Designing a nanobody against TraM

The target is the transcriptional repressor TraM from Phyllobacteriaceae: MSAQNPARDRPAPSAERSIASLLENLSEVERERLAVDVIRQNRRYLEHAQTLFERLRNSDGAIAVHGDAGRNDLRHEYHFALVNLSGHHQVVRAVIDALGYVPDVPDATSSGETAQGLN

The starting nanobody, numbered sequentially along its chain, is: QVQLVESGGGLVQAGGSLRLSCAVSGRTSSLNAMGWFRQAPGKEREFVATIILLISITLYADSVKGRFTISRDTAKNMVFLQMNSLKIEDTALYYCAVSGSDRYPGVPEPSGYDYWGQGTQVTVSS

The two are predicted to dock like this:
């Protein structure tokens, strides 16, 4: 439950305040490390949604073969990915707001980097 | 209220390059993403590239990866599309688009974008 403060003009969303509370006792270094990881995860959500979008858009010439059921399943996967992406974007915003700046996160989209794998 | 003006289109031979520009004006403080779409005659509007503004992540359609580069000038509220190694199939009307912070995070669908420019024509000849 967020405390209401009339002197503040815009209350934060409930999820955003929850994330801010989790980060409250972390150092700036710890917040930055977390922000980097969250941004990397958001990139994976973005790429996943695009991959499904491309598959859905290209699932044409086999309409009679695959049938409507297979395309409906792919459409469901895509919408599920959009929901997750949209929700995760709010997580990214809350973490960046708590950190106060956007950290530099190396772009691995064109290099095929395997740094996503944690040991 | 956001307004977008594209420029830089034209006629170019296959293998050539063009740079598109989009000037974004109006209420820009709450934008979430800026991107480029294209539409060839008789086809649906197609995703090309986008920048997610909060975290400066770029995303490209598979058909343009390695050839096109999206970039922005934050101070001037401009977005650019550098198009290299152009192919005949790149011929289309190119649209700049932006989405607000209360909407989708700039997914590869036109429905995720709130404001659109009027388009700039790119024609690639053999």
């Amino acid at each position: 439950m967020s405390a209401q403060n009339p002197a503040r003009d815009r209350p934060a969303p409930s999820a955003e305040r929850s994330i801010a509370s989790l980060l409250e006792n972390l150092s700036e270094v710890e917040r930055e490390r977390l922000a980097v990881d969250v941004i990397r995860q958001n990139r994976r959500y973005l790429e996943h949604a695009q991959t499904l979008f491309e598959r859905l858009r290209n699932s044409d010439g086999a309409i009679a073969v695959h049938g409507d059921a297979g395309r409906n399943d792919l459409r469901h996967e895509y919408h599920f990915a959009l929901v997750n992406l949209s929700g995760h974007h709010q997580v990214v915003r809350a973490v960046i707001d708590a950190l106060g700046y956007v950290p530099d996160v190396p772009d691995a989209t064109s290099s095929g980097e395997t740094a996503q794998g944690l040991n | 209220q956001v307004q977008l003006v594209e420029s830089g289109g034209g006629l170019v031979q296959a293998g050539g390059s063009l740079r598109l520009s989009c000037a974004v004006s109006g209420r820009t403080s709450s934008l979430n993403a800026m991107g480029w779409f294209r539409q060839a005659p008789g086809k649906e509007r197609e995703f090309v590239a986008t920048i997610i503004l909060l975290i400066s992540i770029t995303l490209y359609a598979d058909s343009v990866k390695g050839r096109f580069t999206i970039s922005r000038d934050t101070a001037k509220n401009m977005v650019f599309l550098q198009m290299n190694s152009l192919k005949i199939e790149d011929t289309a009307l190119y649209y700049c688009a932006v989405s607000g912070s209360d909407r989708y995070p700039g997914v590869p669908e036109p429905s995720g974008y709130d404001y659109w420019g009027q388009g700039t024509q790119v024609t690639v000849s053999s």

Nothing here was measured: every structure and every effect on binding comes from computational prediction.

Trial 1. In the binder's CDR2, I52 rests on target L46, L54 on target H89, V92 and R93, and L59 on target Q50. What do I52V, L54V and L59F do together?

Prediction: Predicted affinity falls sharply, and no reliable binding mode emerges. The shorter valines may leave gaps, or phenylalanine may crowd the interface, but the effects cannot be separated.

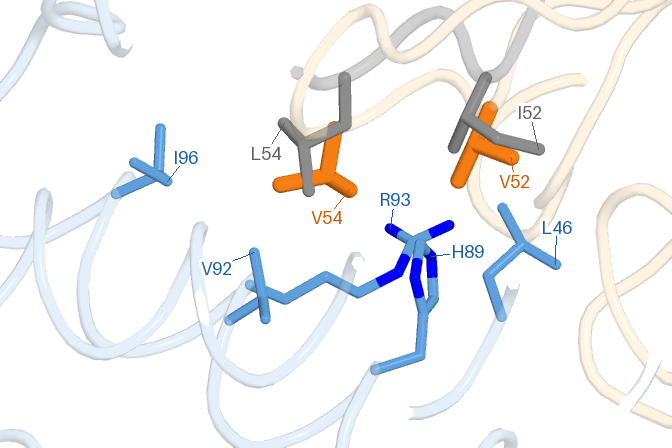
L54V and I52V near target L46, H89, V92 and R93, with old side chains gray, new ones orange and target residues blue. The close-ups each come from a single predicted structure, whose polar contacts are dashed; only those that persist from model to model count as bonds in the text.

Trial 2. In CDR3, binder P105 has no stable contact, P108 lies against target Q50 and F53, and E109 meets target F53 and Y78, hydrogen-bonding to the tyrosine. What follows from P105H, P108T and E109K?

Prediction: There is a large fall in predicted affinity, and the binder cannot be placed with confidence. Removing two prolines may loosen the loop, while lysine cannot accept a hydrogen bond as glutamate can.

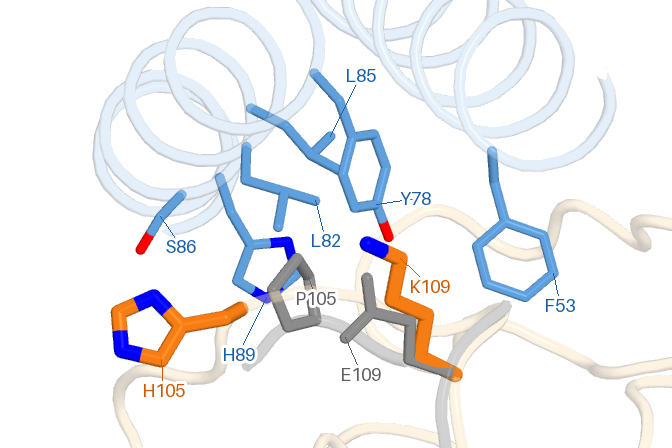
E109K and P105H, overlaid on the earlier pose, near target F53, Y78 and H89.

Trial 3. Binder N32, in CDR1, only grazes target H89 and R93. How does N32H fare?

Prediction: Predicted affinity is essentially unchanged. Histidine merely brushes target H89, suggesting a peripheral position. The starting sequence remains the working design.

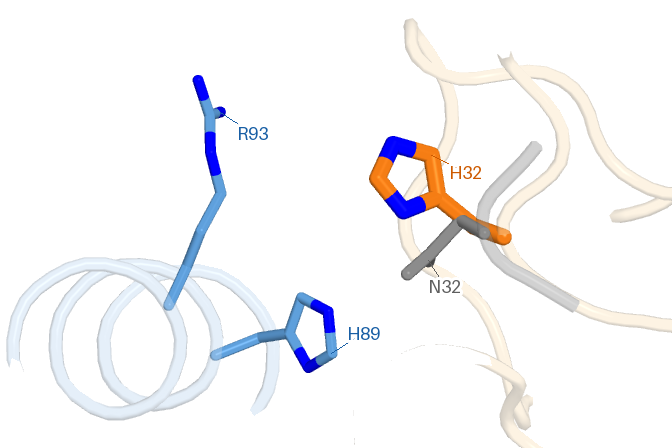
N32H beside target H89 and R93.

Trial 4. What happens when binder P105, which makes no lasting contact, is mutated alone, as P105S?

Prediction: Predicted affinity holds level. Serine settles against target H89 while binder L54 loses target V92, perhaps an even trade. The mutation is not kept.

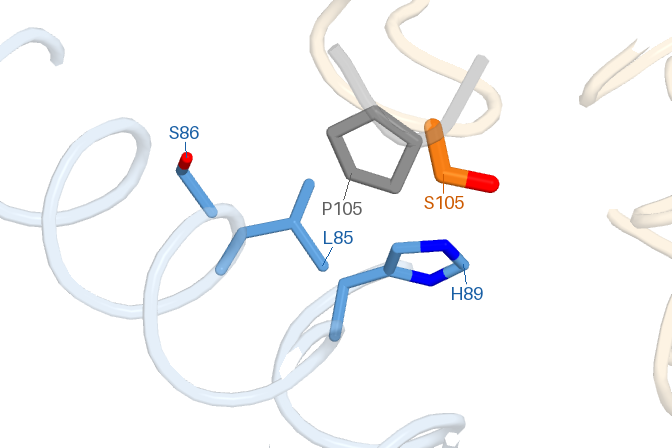
P105S near target L85, S86 and H89.

Trial 5. Binder L59 sits against target Q50. What does the shorter side chain of L59V do?

Prediction: Little changes in predicted affinity, and leucine stays. Valine touches target L46 and binder F47 takes over target Q50, while binder L54 loses target V92 and binder I57 loses target L46. The gains and losses seem to cancel.

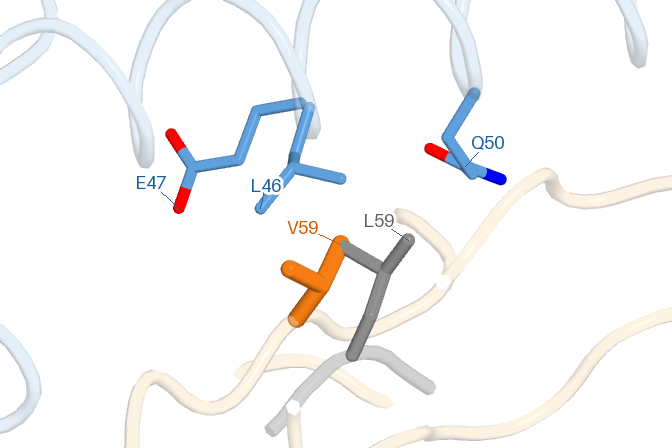
L59V near target L46, E47 and Q50.

Trial 6. Binder L54 covers target H89, V92 and R93, binder V107 touches target L82, and binder E109 hydrogen-bonds to target Y78. What comes of L54G, V107Y and E109D?

Prediction: Predicted affinity falls steeply, leaving no dependable pose. Glycine removes a hydrophobic side chain, tyrosine adds bulk and aspartate shortens the acid's reach. Any of these could be responsible.

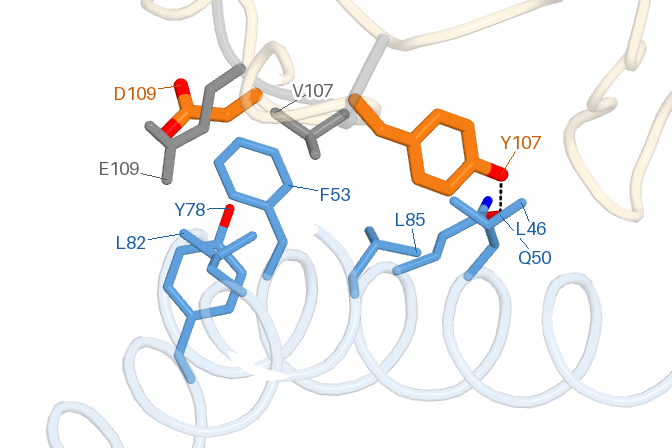
V107Y and E109D near target F53, Y78 and L82.

Trial 7. What does L54S do on its own, putting a small polar side chain where the binder's leucine meets target H89, V92 and R93?

Prediction: Predicted affinity falls, and the binder's placement becomes uncertain. This isolates position 54: leucine probably matters because it buries target V92 and the nonpolar stem of target R93, which serine is too short to cover.

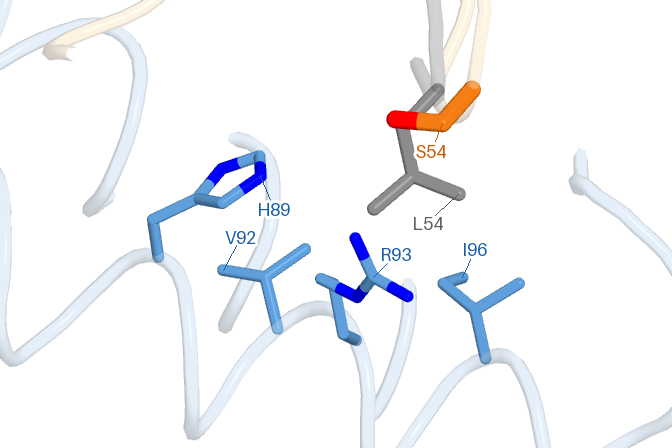
L54S near target H89, V92, R93 and I96.

Trial 8. Binder L54 lies on that same patch, P105 is free of stable contacts, and P108 meets target Q50 and F53. How do L54Y, P105W and P108G perform?

Prediction: The result is a fall in predicted affinity. In a shifted pose, Y54 only skims target I39, I96 and V102, G108 hardly reaches the proline's partners, and W105 finds no steady partner. Binder I55 gains packing and a backbone hydrogen bond with target R43, but binder Y60 loses its bond to target Q50 and V107 leaves target L82. Poorer packing overall is a plausible cause.

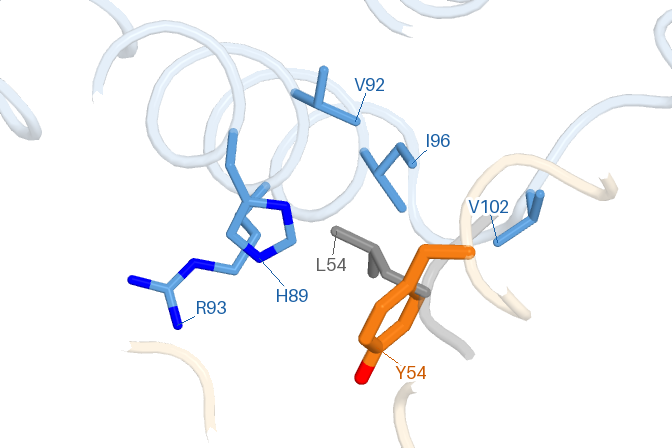
L54Y near target H89, V92, R93, I96 and V102.

Trial 9. Binder I57 contacts target R43 and L46, whereas T58 in CDR2 and S101 in CDR3 have no regular partners. What is the effect of I57P, T58S and S101W?

Prediction: Predicted affinity falls as the pose moves. Proline keeps both contacts, S58 stays unengaged, W101 reaches target R93, and binder I55 gains a backbone hydrogen bond to target R43. These contacts do not explain the loss.

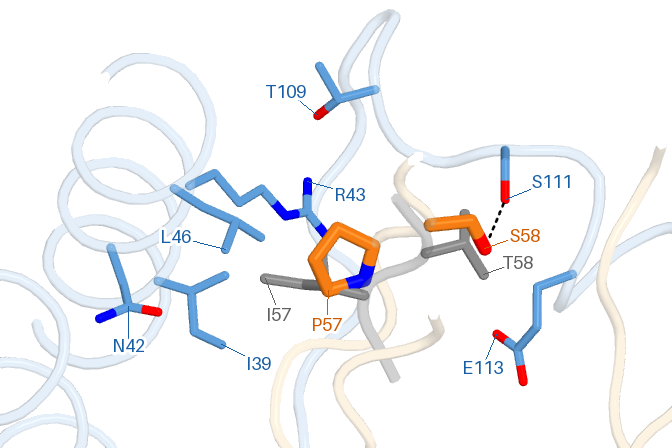
I57P and T58S near target N42, R43 and L46.

Trial 10. Binder P105 has no consistent partner in the working design. What does P105T change?

Prediction: Predicted affinity stays about the same, and threonine finds no partner either. With the serine result, this suggests the position tolerates small polar residues. Proline is retained.

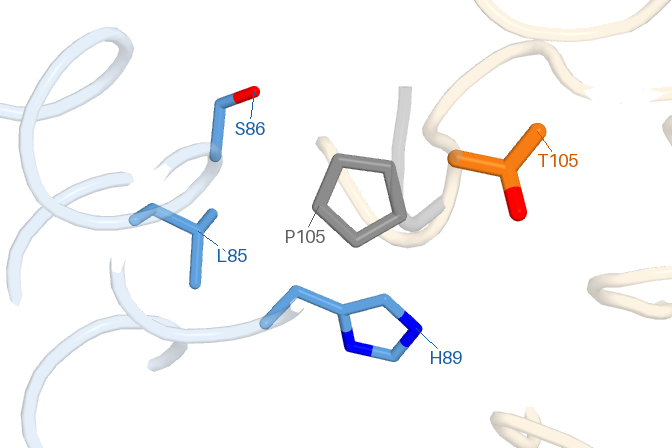
P105T near target L85, S86 and H89.

Trial 11. Binder S101 also lacks a steady contact. What happens when S101A removes its hydroxyl?

Prediction: No appreciable change appears in predicted affinity. Alanine is equally unengaged, so the hydroxyl seems to contribute little. The working design is still the starting one.

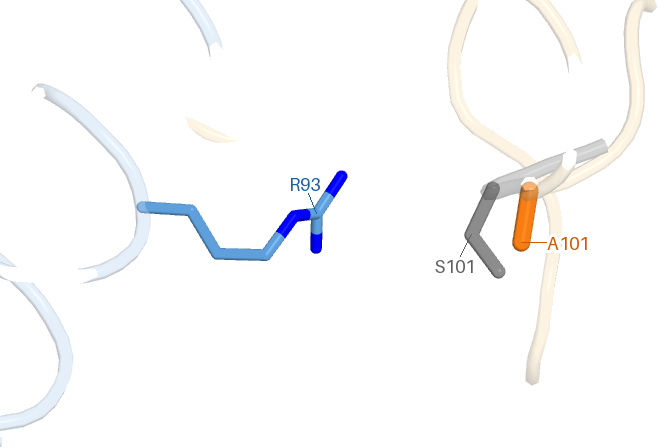
S101A near target R93.

Trial 12. Binder S56 in CDR2 and Y104 in CDR3 make no stable contacts, and V107 leans on target L82. What do S56N, Y104R and V107I bring?

Prediction: Predicted affinity rises, and all three mutations enter the working design. The pose shifts, with binder N56 and I55 each forming a backbone hydrogen bond to target R43. Binder I55 also packs against that arginine, while I57 lets go of target L46. Binder I107 keeps target L82, and R104 grazes target H89. A closer hold on target R43 may help, though no single mutation can be credited.

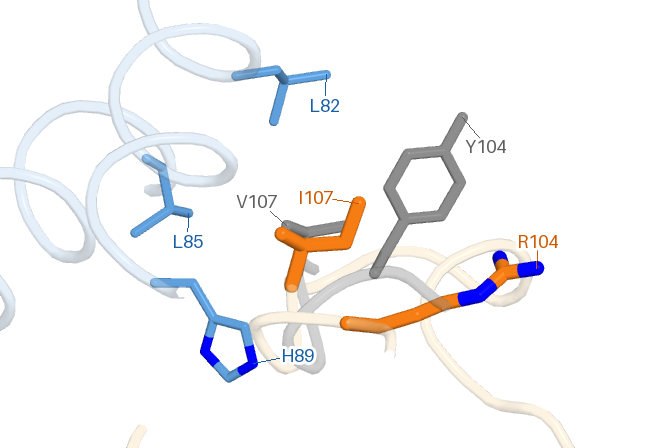
Y104R and V107I near target L82, L85 and H89.

Trial 13. Binder L59 now touches both target L46 and Q50. What does its isomer do, in L59I?

Prediction: Predicted affinity falls. Isoleucine keeps both partners and binder F47 gains target Q50, but the backbone bonds from binder I55 and N56 to target R43 disappear, along with I55's packing there. The changed shape may displace CDR2. Valine branches similarly and was tolerated, but in a design without those bonds to lose.

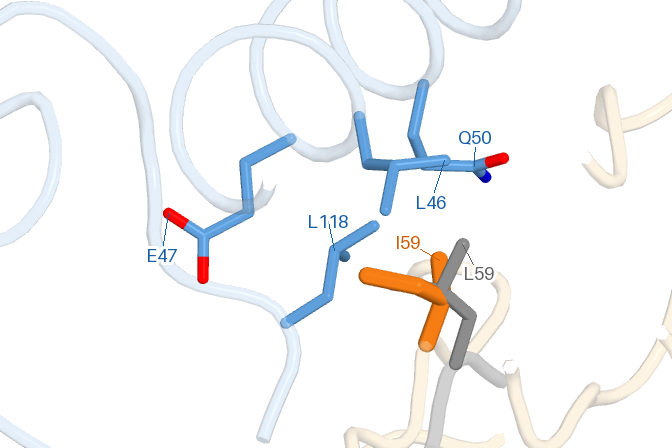
L59I near target L46, E47 and Q50.

Trial 14. In the working design, binder L54 rests on target R93 and I96, I107 on target L82, and P108 on target Q50 and F53. How do L54Q, I107L and P108Y fare?

Prediction: A steep fall in predicted affinity follows, with no trustworthy pose. Polar glutamine may suit the leucine's patch poorly, as serine seemed to, although either CDR3 mutation could also be at fault.

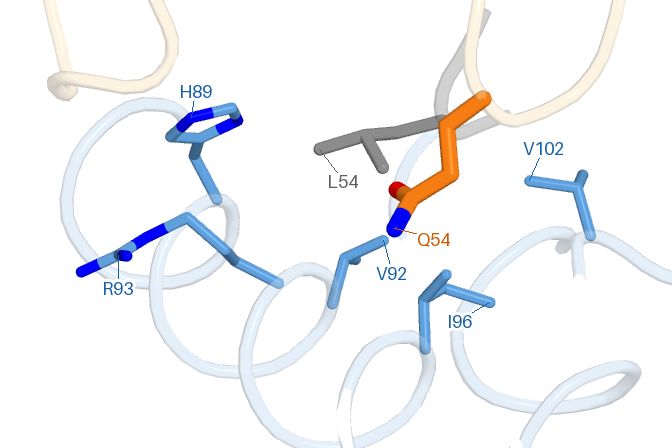
L54Q, overlaid on the earlier pose, near target V92, R93 and I96.

Trial 15. Binder L59 contacts target L46 and Q50, while in CDR3, D102 lightly touches target R93 and R104 brushes target H89. What results from L59F, D102S and R104K?

Prediction: Predicted affinity falls heavily, and the complex cannot be modelled with confidence. L59F also featured in trial 1, so its bulky ring is a suspect, but it is never tested alone. Losing the negative charge near target R93 could matter too.

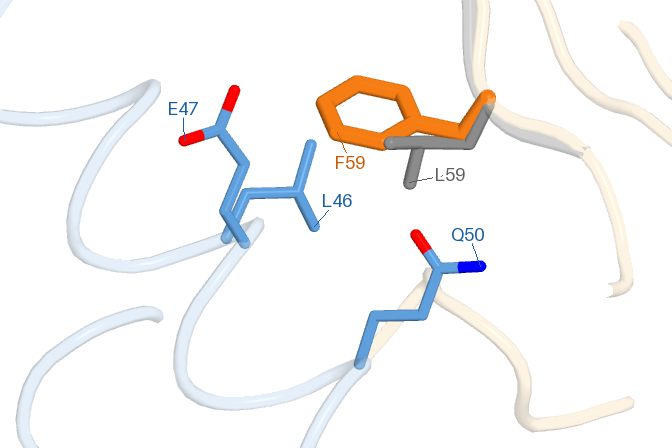
L59F, overlaid on the earlier pose, near target L46, E47 and Q50.

Trial 16. Binder I57 now packs only against target R43. What does the smaller, more polar side chain of I57T do?

Prediction: Predicted affinity rises, and I57T joins the working design. Threonine keeps the contact with target R43. Elsewhere, binder D62 gains a backbone hydrogen bond with target E54, and binder P108 loses target Q50. With target L46 no longer touching this position, a hydroxyl may suit the charged neighborhood better than a purely hydrocarbon side chain.

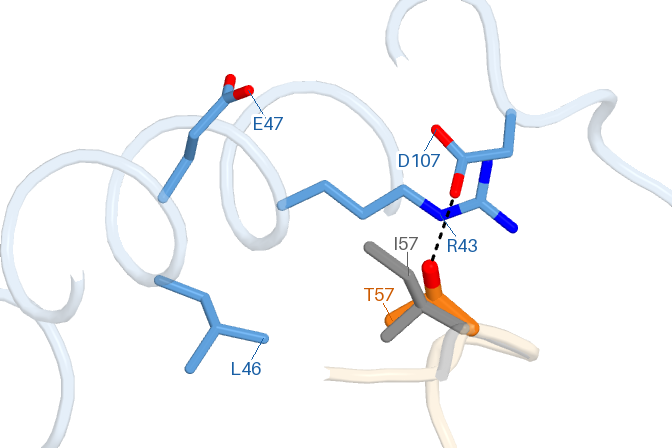
I57T near target R43, L46 and E47.

Trial 17. Binder N56 has a backbone bond to target R43, S101 has no stable partner, and P105 now nestles against target L85, S86 and H89. What do N56F, S101K and P105F do?

Prediction: Predicted affinity falls by a large margin. In a shifted pose, F56 keeps the backbone bond and adds target V102, and binder T57 hydrogen-bonds to target R43. However, F105 misses target S86, binder I55 stops packing on target R43, and K101 stays unengaged. The rings may push the loops out of place, but the contacts hardly account for so large a loss.

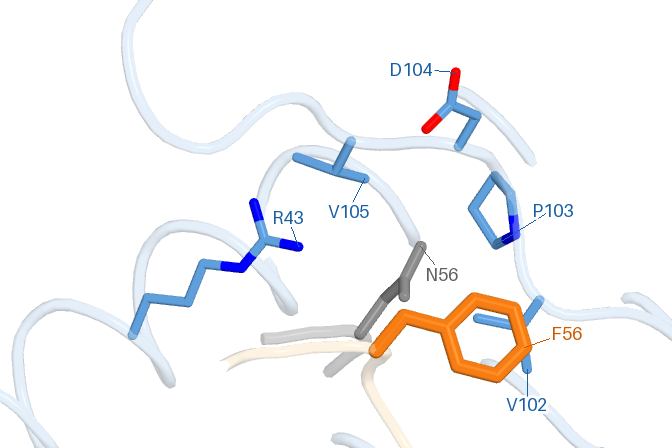
N56F near target R43, V102 and P103.

Trial 18. In CDR2, binder L53 skims target V102, L54 covers target V92, R93 and I96, and I55 lies against target I39, N42 and R43, with a backbone bond to the arginine. What follows from L53V, L54F and I55K?

Prediction: Predicted affinity falls sharply, and no convincing pose remains. Lysine would bring positive charge beside target R43, and phenylalanine may be too broad for the leucine's site. Their separate effects, and the valine's, are unknown.

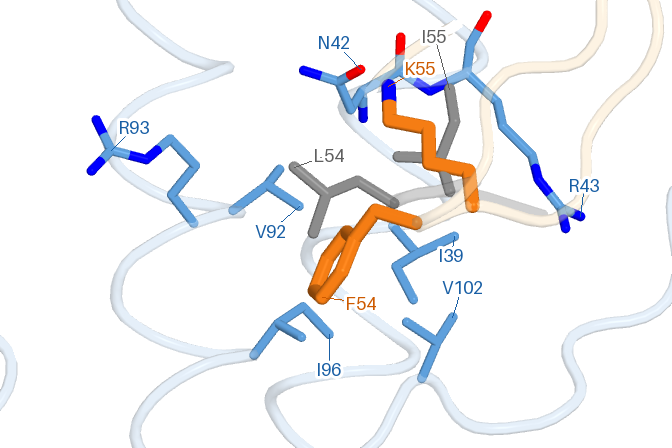
I55K and L54F, overlaid on the earlier pose, near target I39, R43, V92 and R93.

The best design is the one from trial 16, carrying S56N, I57T, Y104R and V107I. Its predicted affinity is far above that of the start, and its interface is modelled with moderate confidence. Its sequence is: QVQLVESGGGLVQAGGSLRLSCAVSGRTSSLNAMGWFRQAPGKEREFVATIILLINTTLYADSVKGRFTISRDTAKNMVFLQMNSLKIEDTALYYCAVSGSDRRPGIPEPSGYDYWGQGTQVTVSS

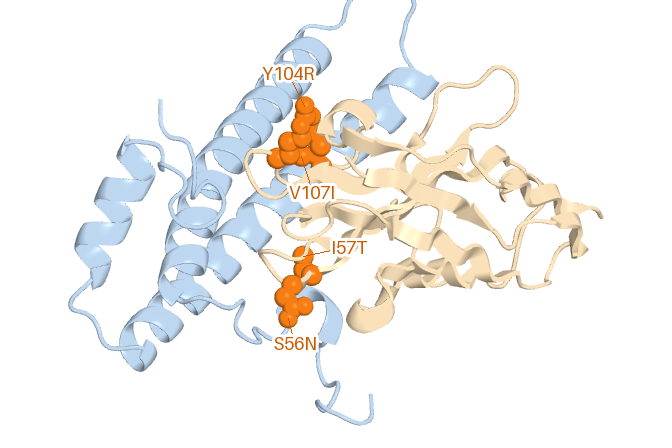
The final complex, with the target pale blue, the binder pale orange and the mutated side chains as orange spheres.

Against TraM, the predictions favor a CDR2 that combines aliphatic packing with backbone hydrogen bonds. Binder I52 and L59 cover target L46, L54 covers target V92, R93 and I96, and I55 covers target I39 and N42. Around target R43, they favor backbone bonds involving binder I55 and N56, with a small polar threonine at position 57.

In CDR3, the favored design sets compact prolines at 105 and 108 against target L85, S86, H89 and F53. Binder E109 hydrogen-bonds to target Y78, and D102 has a backbone bond with target R93. The framework contributes a salt bridge from binder E46 to target R57, plus backbone bonds linking binder Y60 to target Q50 and binder D62 to target E54, despite that last pair's like charges.

The predictions argue most directly against serine at binder position 54 and isoleucine at 59. Every variant that replaces L54 has lower predicted affinity, as does every variant that introduces an aromatic ring at 54, 59 or 105 or replaces P108 or E109. Apart from L54S, those variants carry several mutations, so they are cautions rather than firm rules.